The starting design is a 65-residue minibinder that lays two helices against a GGDEF domain-containing protein from Mumia. All structures here are computed, and the effect of each change is inferred from those predictions, not measured.

Target: MTHIEDPLHRPDRRQASPASDGSEGLFGVPIRRLDALGETLASGGDLAGVAVELGATAATDGIGWSELLRDVEDVCRGVSGSLPPYELVREMSIAWTEAVLQHAHTLSCEDPLTGLATPAHLRTRLDEAYRVAEREGYDAGSRWVFVVAELPAGGGPEAGLLRSLSMLALSETMRTCFDADETIARVGERRAVTLVERESGTDRFGALKDLLDAAVDLPQVRLWVEGLPRGSESASRLLDELSR

Starting design: HSRDRDGRSDEDERRERRERKRMKKMLERFLPYLKRRYKNTDSPTSKYFLGQLIEFAESMIEFLS

Here is the predicted structure of the unmutated complex.
Amino acid sequence: MTHIEDPLHRPDRRQASPASDGSEGLFGVPIRRLDALGETLASGGDLAGVAVELGATAATDGIGWSELLRDVEDVCRGVSGSLPPYELVREMSIAWTEAVLQHAHTLSCEDPLTGLATPAHLRTRLDEAYRVAEREGYDAGSRWVFVVAELPAGGGPEAGLLRSLSMLALSETMRTCFDADETIARVGERRAVTLVERESGTDRFGALKDLLDAAVDLPQVRLWVEGLPRGSESASRLLDELSR
Amino acid sequence: HSRDRDGRSDEDERRERRERKRMKKMLERFLPYLKRRYKNTDSPTSKYFLGQLIEFAESMIEFLS
């Protein structure tokens, strides 16, 4: 793949020559970071800190995982004659995915992994529901509820990645059950909330629970209905609490 | 207290094998969800991001194999 027709591309050293320059047009991880990896491997030093820095900075620089892994494999082959140690790749992968996920959140009006609404969007829908209820003279809590789904708190180095992937699966299931244009929002790393009419939430809660209980791919999901208070300000505080 | 391969104990090697299997199984489990989301989204931002995660999962599964 690196060589489809590479008359345009030279070796990484802009010139197959020793002299260097001030410009870095290289693909992949900058050579300075790979030098640190090589030195740590040669000295038998601790790889965890180097791994975290490699993964996070590669992600921040827009370097894809396959390219990062390939560069690391080349260094490990050159220094140690072997594949990268699993600990190095694991820590690097955790740091890379965390940084990619964080960057995506800064660029999107919705959760880019799941497509779920943001807390801000849900709050707008909530405010609208309370304004309509006031105008029409009924209690918003008599018409609307939240259906809340929460993933377990995980431990260990892969907990963040597992939680993100589990949220993706959870969101798919919730969209299956709430497919009538309900607002489904990700309000935290472990929590998704649907604003739904009380009758619909009651009717669909059992189906959602059955699907979640049958889902072998999801950890155990806590599911409940949260009643909405009479006042809009109290509802806003409830949403703040759910988002923690 | 014996040393095998680079001074690691048999317990360390068994722990690593379990961790590799667990990571591989996790990625294999969720790869179909990533692909379905990719297919079903019209958002260019989401397609780009999901594409990066699909590539990550496939590459990592291969590394762990």

Binder helix 1 runs from target Tyr86 along a stretch containing Leu161, Leu165 and Leu168. Helix 2 covers a largely nonpolar face around target Trp65, Val89 and Trp96. Below, changed residues belong to the binder and their partners to the target. Each mutant is compared with the parent sequence, the best design so far.

The first mutant carries p.Arg20Trp, p.Glu55Gln and p.Phe63Ile. Arg20 rests on Tyr86, Glu55 hydrogen-bonds to Ser66, and Phe63 covers Leu69 and Val89. Computed binding is essentially unaltered. Gln55 keeps the hydrogen bond, and Trp20 reaches Val89, perhaps compensating for Ile63, which only grazes Leu69.

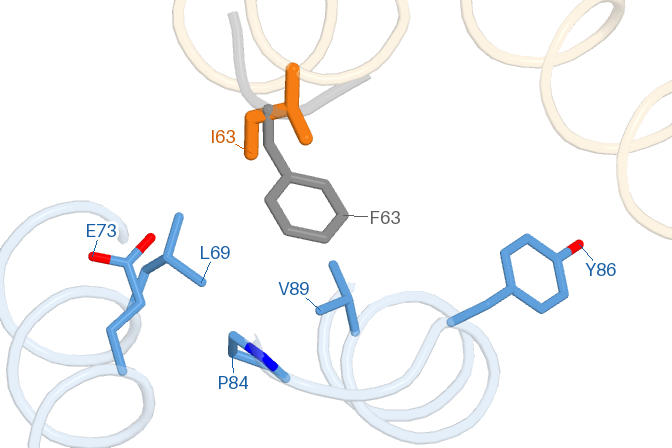
p.Phe63Ile near target Leu69 and Val89, with the old side chain gray, the new one orange and target residues blue. Here and below, any dashes link polar atoms that lie close in one sampled model; a bond that most other predictions lack is treated as absent in the text.

Next come p.Glu19Leu, p.Met26Tyr and p.Leu34Gln. Glu19 pairs with Arg90, Met26 touches Leu161 and Leu162, and Leu34 touches Leu165 and Leu168. The predicted interaction is undermined. No reliable pose emerges, so a poor fit of polar Gln34 among leucines is only one possible cause.

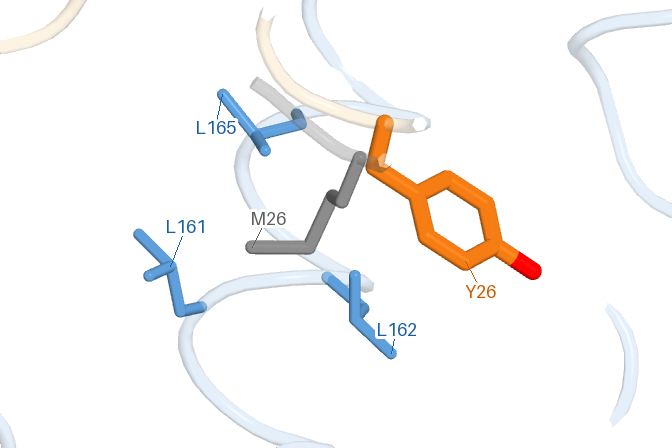
p.Met26Tyr with target Leu161, Leu162 and Leu165.

With p.Glu28Lys, p.Phe30Trp and p.Arg36Lys, the positions involved are Glu28, which has no steady partner, Phe30, lying across Leu162, Leu165, Ser166 and Ala169, and Arg36, paired with Glu172. The mutant is predicted to preserve affinity. Trp30 keeps most of that footprint, and Lys36 retains the salt bridge.

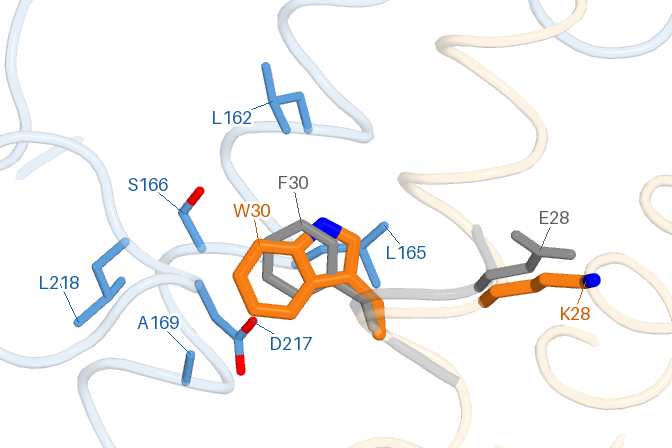
p.Phe30Trp and p.Glu28Lys, with target Leu165, Ser166 and Ala169.

Another mutant combines p.Arg22Leu, p.Leu50Tyr and p.Gln52Ser. Leu50 sits against Leu113, while Arg22 and Gln52 only brush the target. In the modelled complex it binds about as favorably as the parent sequence. Tyr50 trades its packing for a hydrogen bond to the Pro112 backbone, possibly an even exchange.

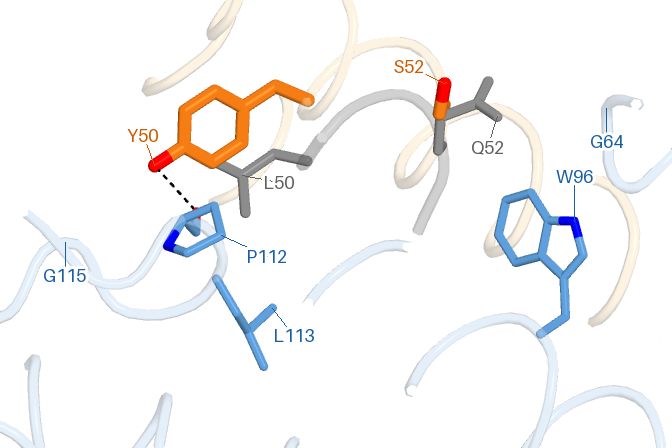
p.Leu50Tyr and p.Gln52Ser with target Trp96, Pro112 and Leu113.

The changes p.Glu19Arg, p.Leu34Phe and p.Ser59Asp affect the Arg90 salt bridge, the contact with Leu165 and Leu168, and a serine just short of Trp65 and Ser66. This mutant is predicted to perform worse than the parent sequence. Its pose is uncertain, but Arg19 could repel Arg90, Phe34 could crowd the leucines, and Asp59 could bury a charge.

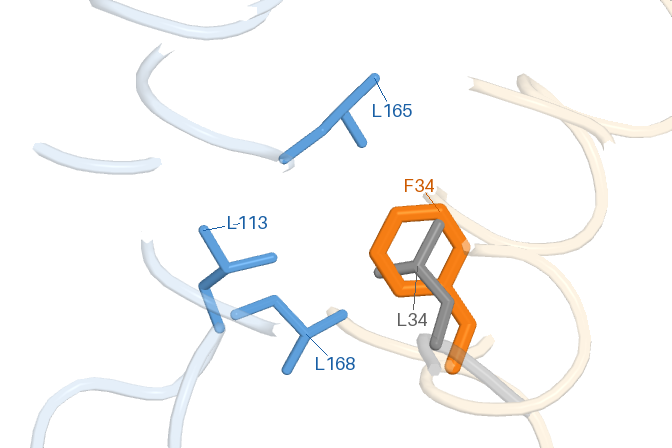
p.Leu34Phe with target Leu113, Leu165 and Leu168.

Next are p.Arg37Thr, p.Ser43Gly and p.Phe63Tyr. Arg37 engages Glu110 and the backbone of Leu113 and Thr114, Ser43 skims Glu110, and Phe63 covers Leu69 and Val89. Predicted binding stays put. Tyr63 packs as before. Thr37 keeps only a Leu168 contact and Glu19 loses Arg90, suggesting these polar links are dispensable.

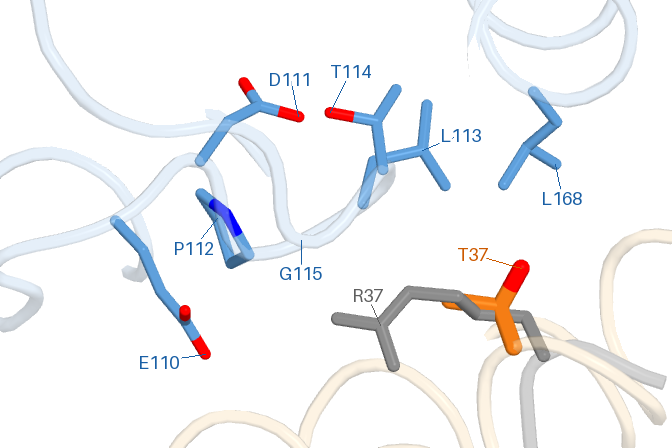
p.Arg37Thr with target Glu110, Thr114 and Leu168.

The following mutant has p.Arg20Leu, p.Leu53Pro and p.Phe56Tyr. Arg20 rests on Tyr86, Leu53 lies loosely near Thr97 and Leu101, and Phe56 nestles among Trp65, Ser93, Trp96, Thr97 and Leu161. Computed binding is far weaker, with no dependable pose. Proline lacks the backbone NH a helix needs, making Pro53 a likely, though not isolated, cause.

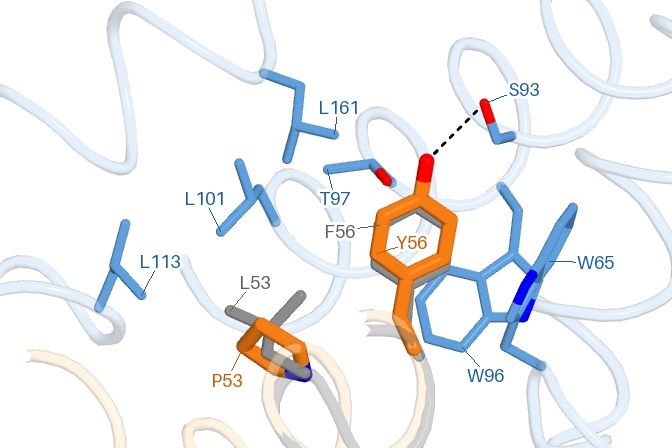
p.Phe56Tyr and p.Leu53Pro with target Trp65, Trp96 and Thr97.

Then come p.Arg20Lys, p.Met23Tyr and p.Phe63Trp, at residues touching Tyr86, Glu158, and Leu69 with Val89, respectively. The predicted interaction is reinforced, and this becomes the parent sequence. Lys20 stays on Tyr86, Tyr23 hydrogen-bonds to Ser93, and Trp63 adds Tyr86 packing and a hydrogen bond to Glu73. Both aromatics may help by combining a broad ring with a polar group.

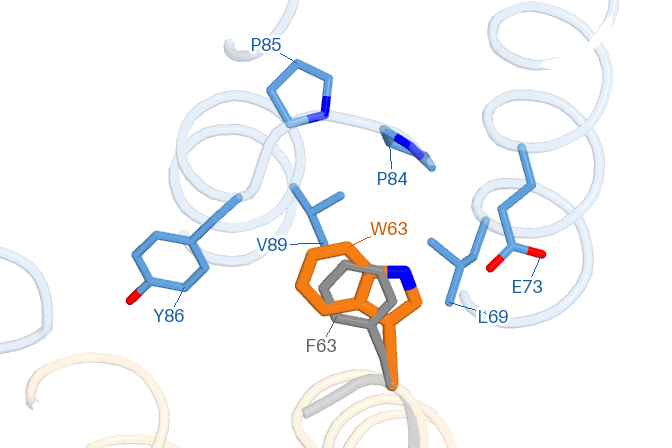
p.Phe63Trp with target Leu69, Glu73, Tyr86 and Val89.

The pair p.Gln52Met and p.Leu53Met replaces residues that only skim the surface around Trp96, Thr97 and Leu101. It is predicted to enhance affinity and is carried forward. Met52 settles on Trp96, and Met53 on Thr97 and Leu101. Flexible nonpolar chains plausibly close gaps here.

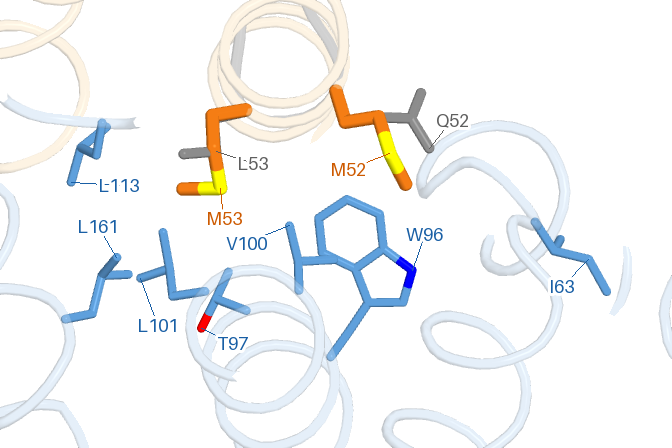
p.Leu53Met and p.Gln52Met with target Trp96, Thr97 and Leu101.

Next, p.Phe30Thr and p.Phe49Arg replace rings lying on the Leu165 patch and on Val100, His103, Ala104, Leu107 and Pro112. In the model, the mutant binds about as favorably as the parent sequence. Thr30 holds only Leu165, and Arg49 hydrogen-bonds to the Val100 backbone. Either neither ring is essential, or a gain masks a loss.

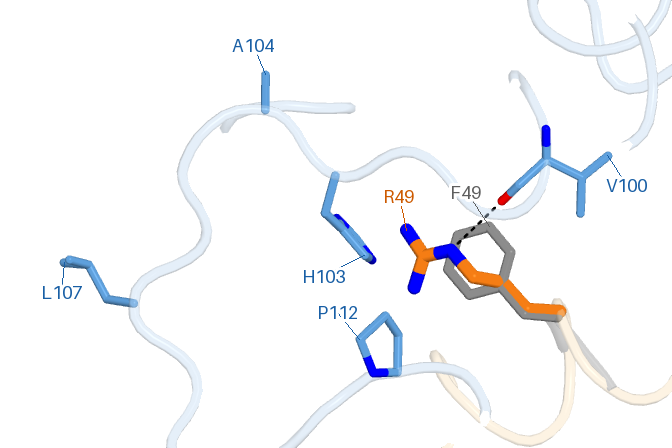
p.Phe49Arg with target Val100, Ala104 and Pro112.

Another mutant carries p.Leu50Met, p.Met53Trp and p.Phe56Tyr, where the old residues touch Leu113, Thr97 with Leu101, and the pocket by Trp65 and Trp96. Its predicted performance falls below the parent sequence. Met50 keeps Leu113, Trp53 reaches further leucines, and Tyr56 adds a hydrogen bond to Ser93. These added contacts do not explain the decline, though crowding might.

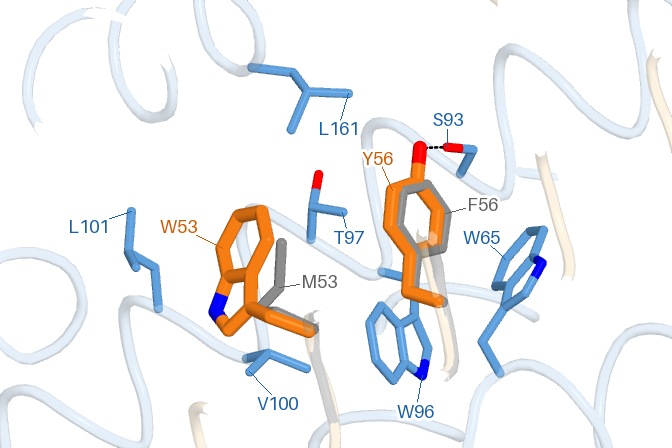
p.Phe56Tyr and p.Met53Trp with target Ser93, Trp96 and Leu101.

With p.Arg36Lys, p.Leu50Phe and p.Met60Ala, the contacts involved are Glu172, Leu113, and a cluster of Trp65, Val89 and Ser93. Predicted binding goes down. Lys36 and Phe50 keep their partners, but Ala60 scarcely reaches Trp65. Lys36 was tolerated earlier, and a cavity at position 60 is the likeliest explanation.

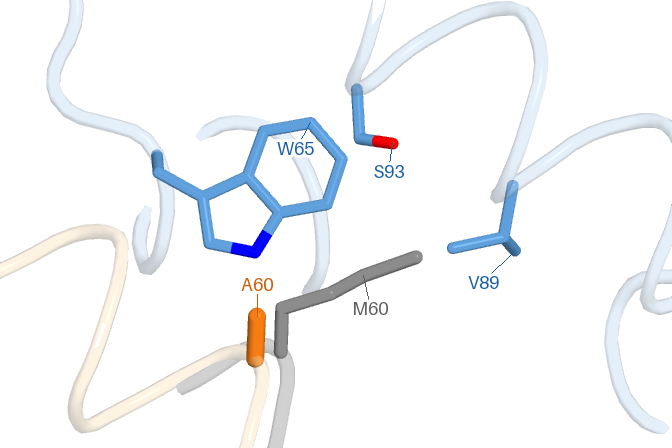
p.Met60Ala with target Trp65, Val89 and Ser93.

Next come p.Glu16Gln, p.Thr45Lys and p.Phe49Arg. Glu16 rests on Tyr86, Thr45 has no steady partner, and Phe49 spans the Val100 and Pro112 patch. Computed binding is tighter, giving a new parent sequence. Gln16 keeps Tyr86, Lys45 stays free, and Arg49 bonds to the Val100 backbone while touching Pro112. That bond or the more positive charge may help, but Arg49 brought no net gain alongside Thr30.

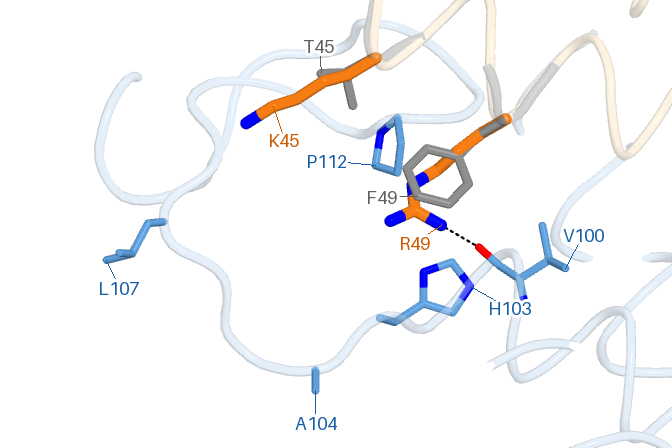
p.Phe49Arg and p.Thr45Lys, with target Val100 and Pro112.

The changes p.Asp12Glu, p.Glu13Asp and p.Phe30Tyr involve two acids without steady partners and the ring on the Leu165 patch. The predicted interaction is undisturbed. Tyr30 hydrogen-bonds to Ser166 and the Asp217 backbone but loses Leu162. The new bonds may merely replace bonds to water.

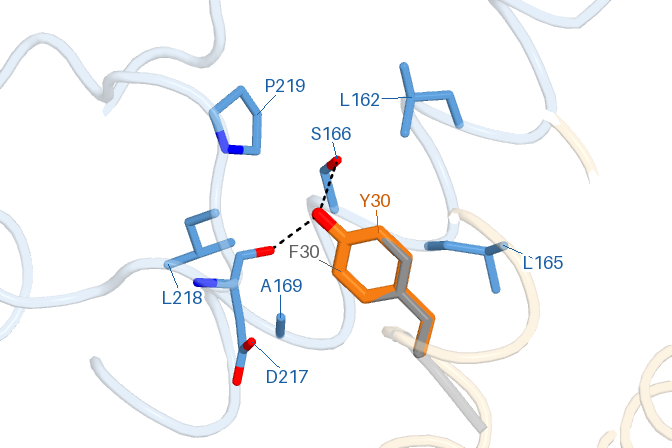
p.Phe30Tyr with target Leu165, Ser166 and Asp217.

In p.Glu19His, p.Lys20Glu and p.Glu55Asp, the old residues pair with Arg90, rest on Tyr86, and hydrogen-bond to Trp65 and Ser66, respectively. The mutant is predicted to preserve affinity. Glu20 and Asp55 keep those contacts, while His19 hydrogen-bonds to Tyr86 and Glu158, perhaps replacing the salt bridge.

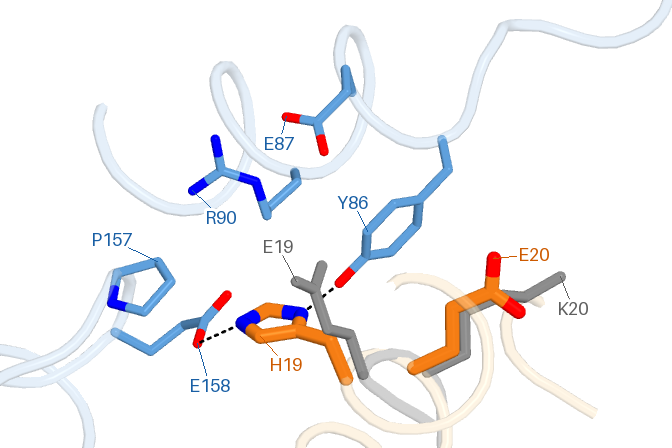
p.Glu19His and p.Lys20Glu with target Tyr86, Arg90 and Glu158.

Then come p.Arg29Glu, p.Tyr48Arg and p.Arg49Leu. Arg29 pairs with Asp217, Tyr48 grazes Gly62, and Arg49 bonds to the Val100 backbone. The modelled mutant binds less favorably than the parent sequence. Arg48 finds no partner, and Leu49 packs widely but loses the hydrogen bond. Glu29 sets an acid against Asp217, a plausible penalty.

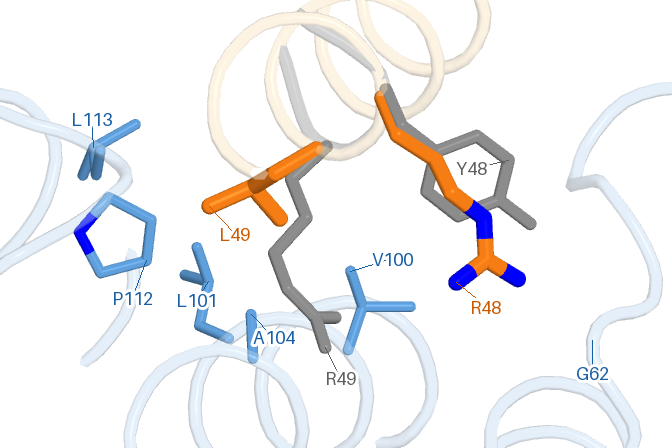
p.Arg49Leu and p.Tyr48Arg with target Gly62, Val100 and Pro112.

The pair p.Asp6Asn and p.Lys21Arg alters residues with no steady target contact. Predicted performance is on par with the parent sequence. Neither replacement finds a partner, which probably explains the indifference.

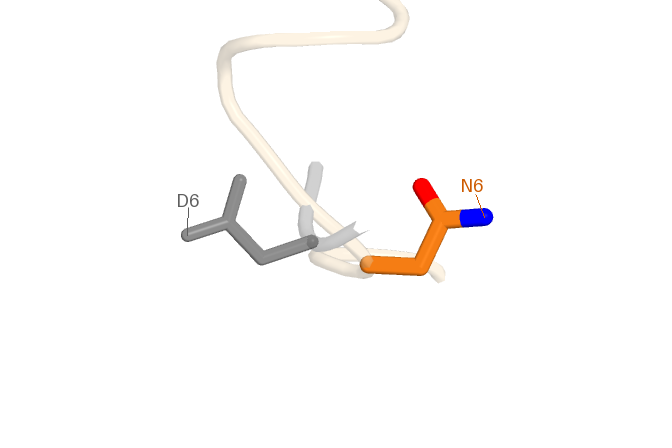
p.Asp6Asn, with no target residue close enough to draw.

Another mutant combines p.Tyr23Trp, p.Arg29Gln and p.Tyr33Asn. Tyr23 bonds to Ser93, Arg29 pairs with Asp217, and Tyr33 spans Leu168, Ala169 and Glu172 while bonding to Asp217. Predicted binding goes down. Trp23 gains Ile94 but loses Ser93, Gln29 loses the salt bridge, and Asn33 keeps only Leu168 and Ala169. Any of these lost polar links could contribute.

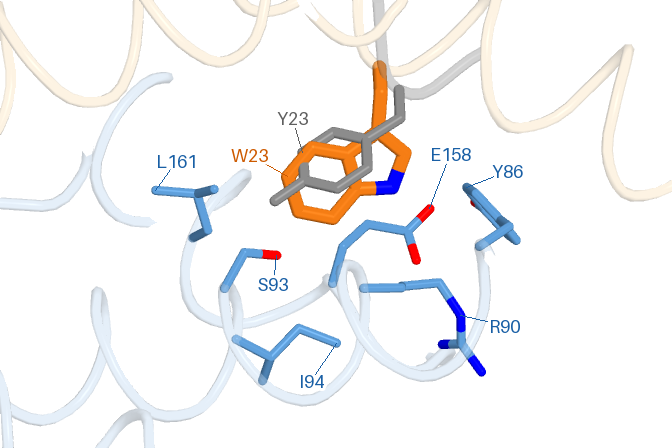
p.Tyr23Trp with target Ser93, Ile94, Glu158 and Leu161.

The best design carries p.Glu16Gln, p.Arg20Lys, p.Met23Tyr, p.Thr45Lys, p.Phe49Arg, p.Gln52Met, p.Leu53Met and p.Phe63Trp. It is predicted to bind far better than the start, with a confidently modelled interface.

Final design: HSRDRDGRSDEDERRQRREKKRYKKMLERFLPYLKRRYKNTDSPKSKYRLGMMIEFAESMIEWLS

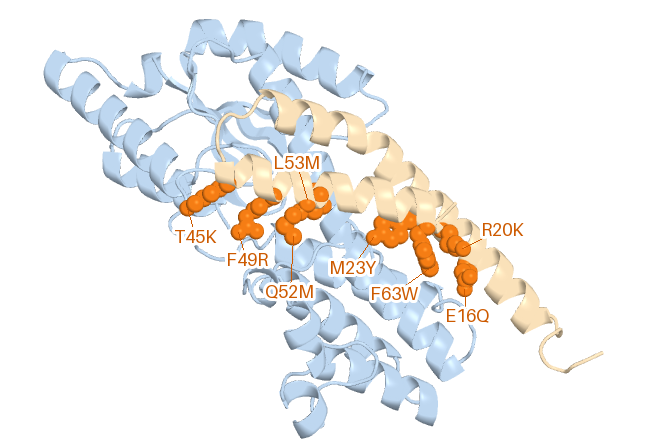
The final complex, with the target pale blue, the binder pale orange and side chains that differ from the start as orange spheres.

For this target, the predictions favor a well-fitted nonpolar core on binder helix 2: Met52 and Met53 around target Trp96 and Leu101, Phe56 and Met60 by target Trp65, and Trp63 over target Leu69, Tyr86 and Val89. On helix 1 they favor Leu34 against the target's leucines, Tyr23 reaching target Ser93, and Arg29 and Tyr33 facing target Asp217. Binder Arg49 suits the target's Val100 backbone, while positions 20, 30, 37 and 55 accept varied side chains.

The predictions disfavor mutants with proline or tryptophan at binder position 53, tyrosine at 56, alanine at 60, glutamine or phenylalanine at 34, leucine or arginine at 19, or no positive charge at 29. Each came with other changes, so these are warnings about combinations, and the individual causes remain uncertain.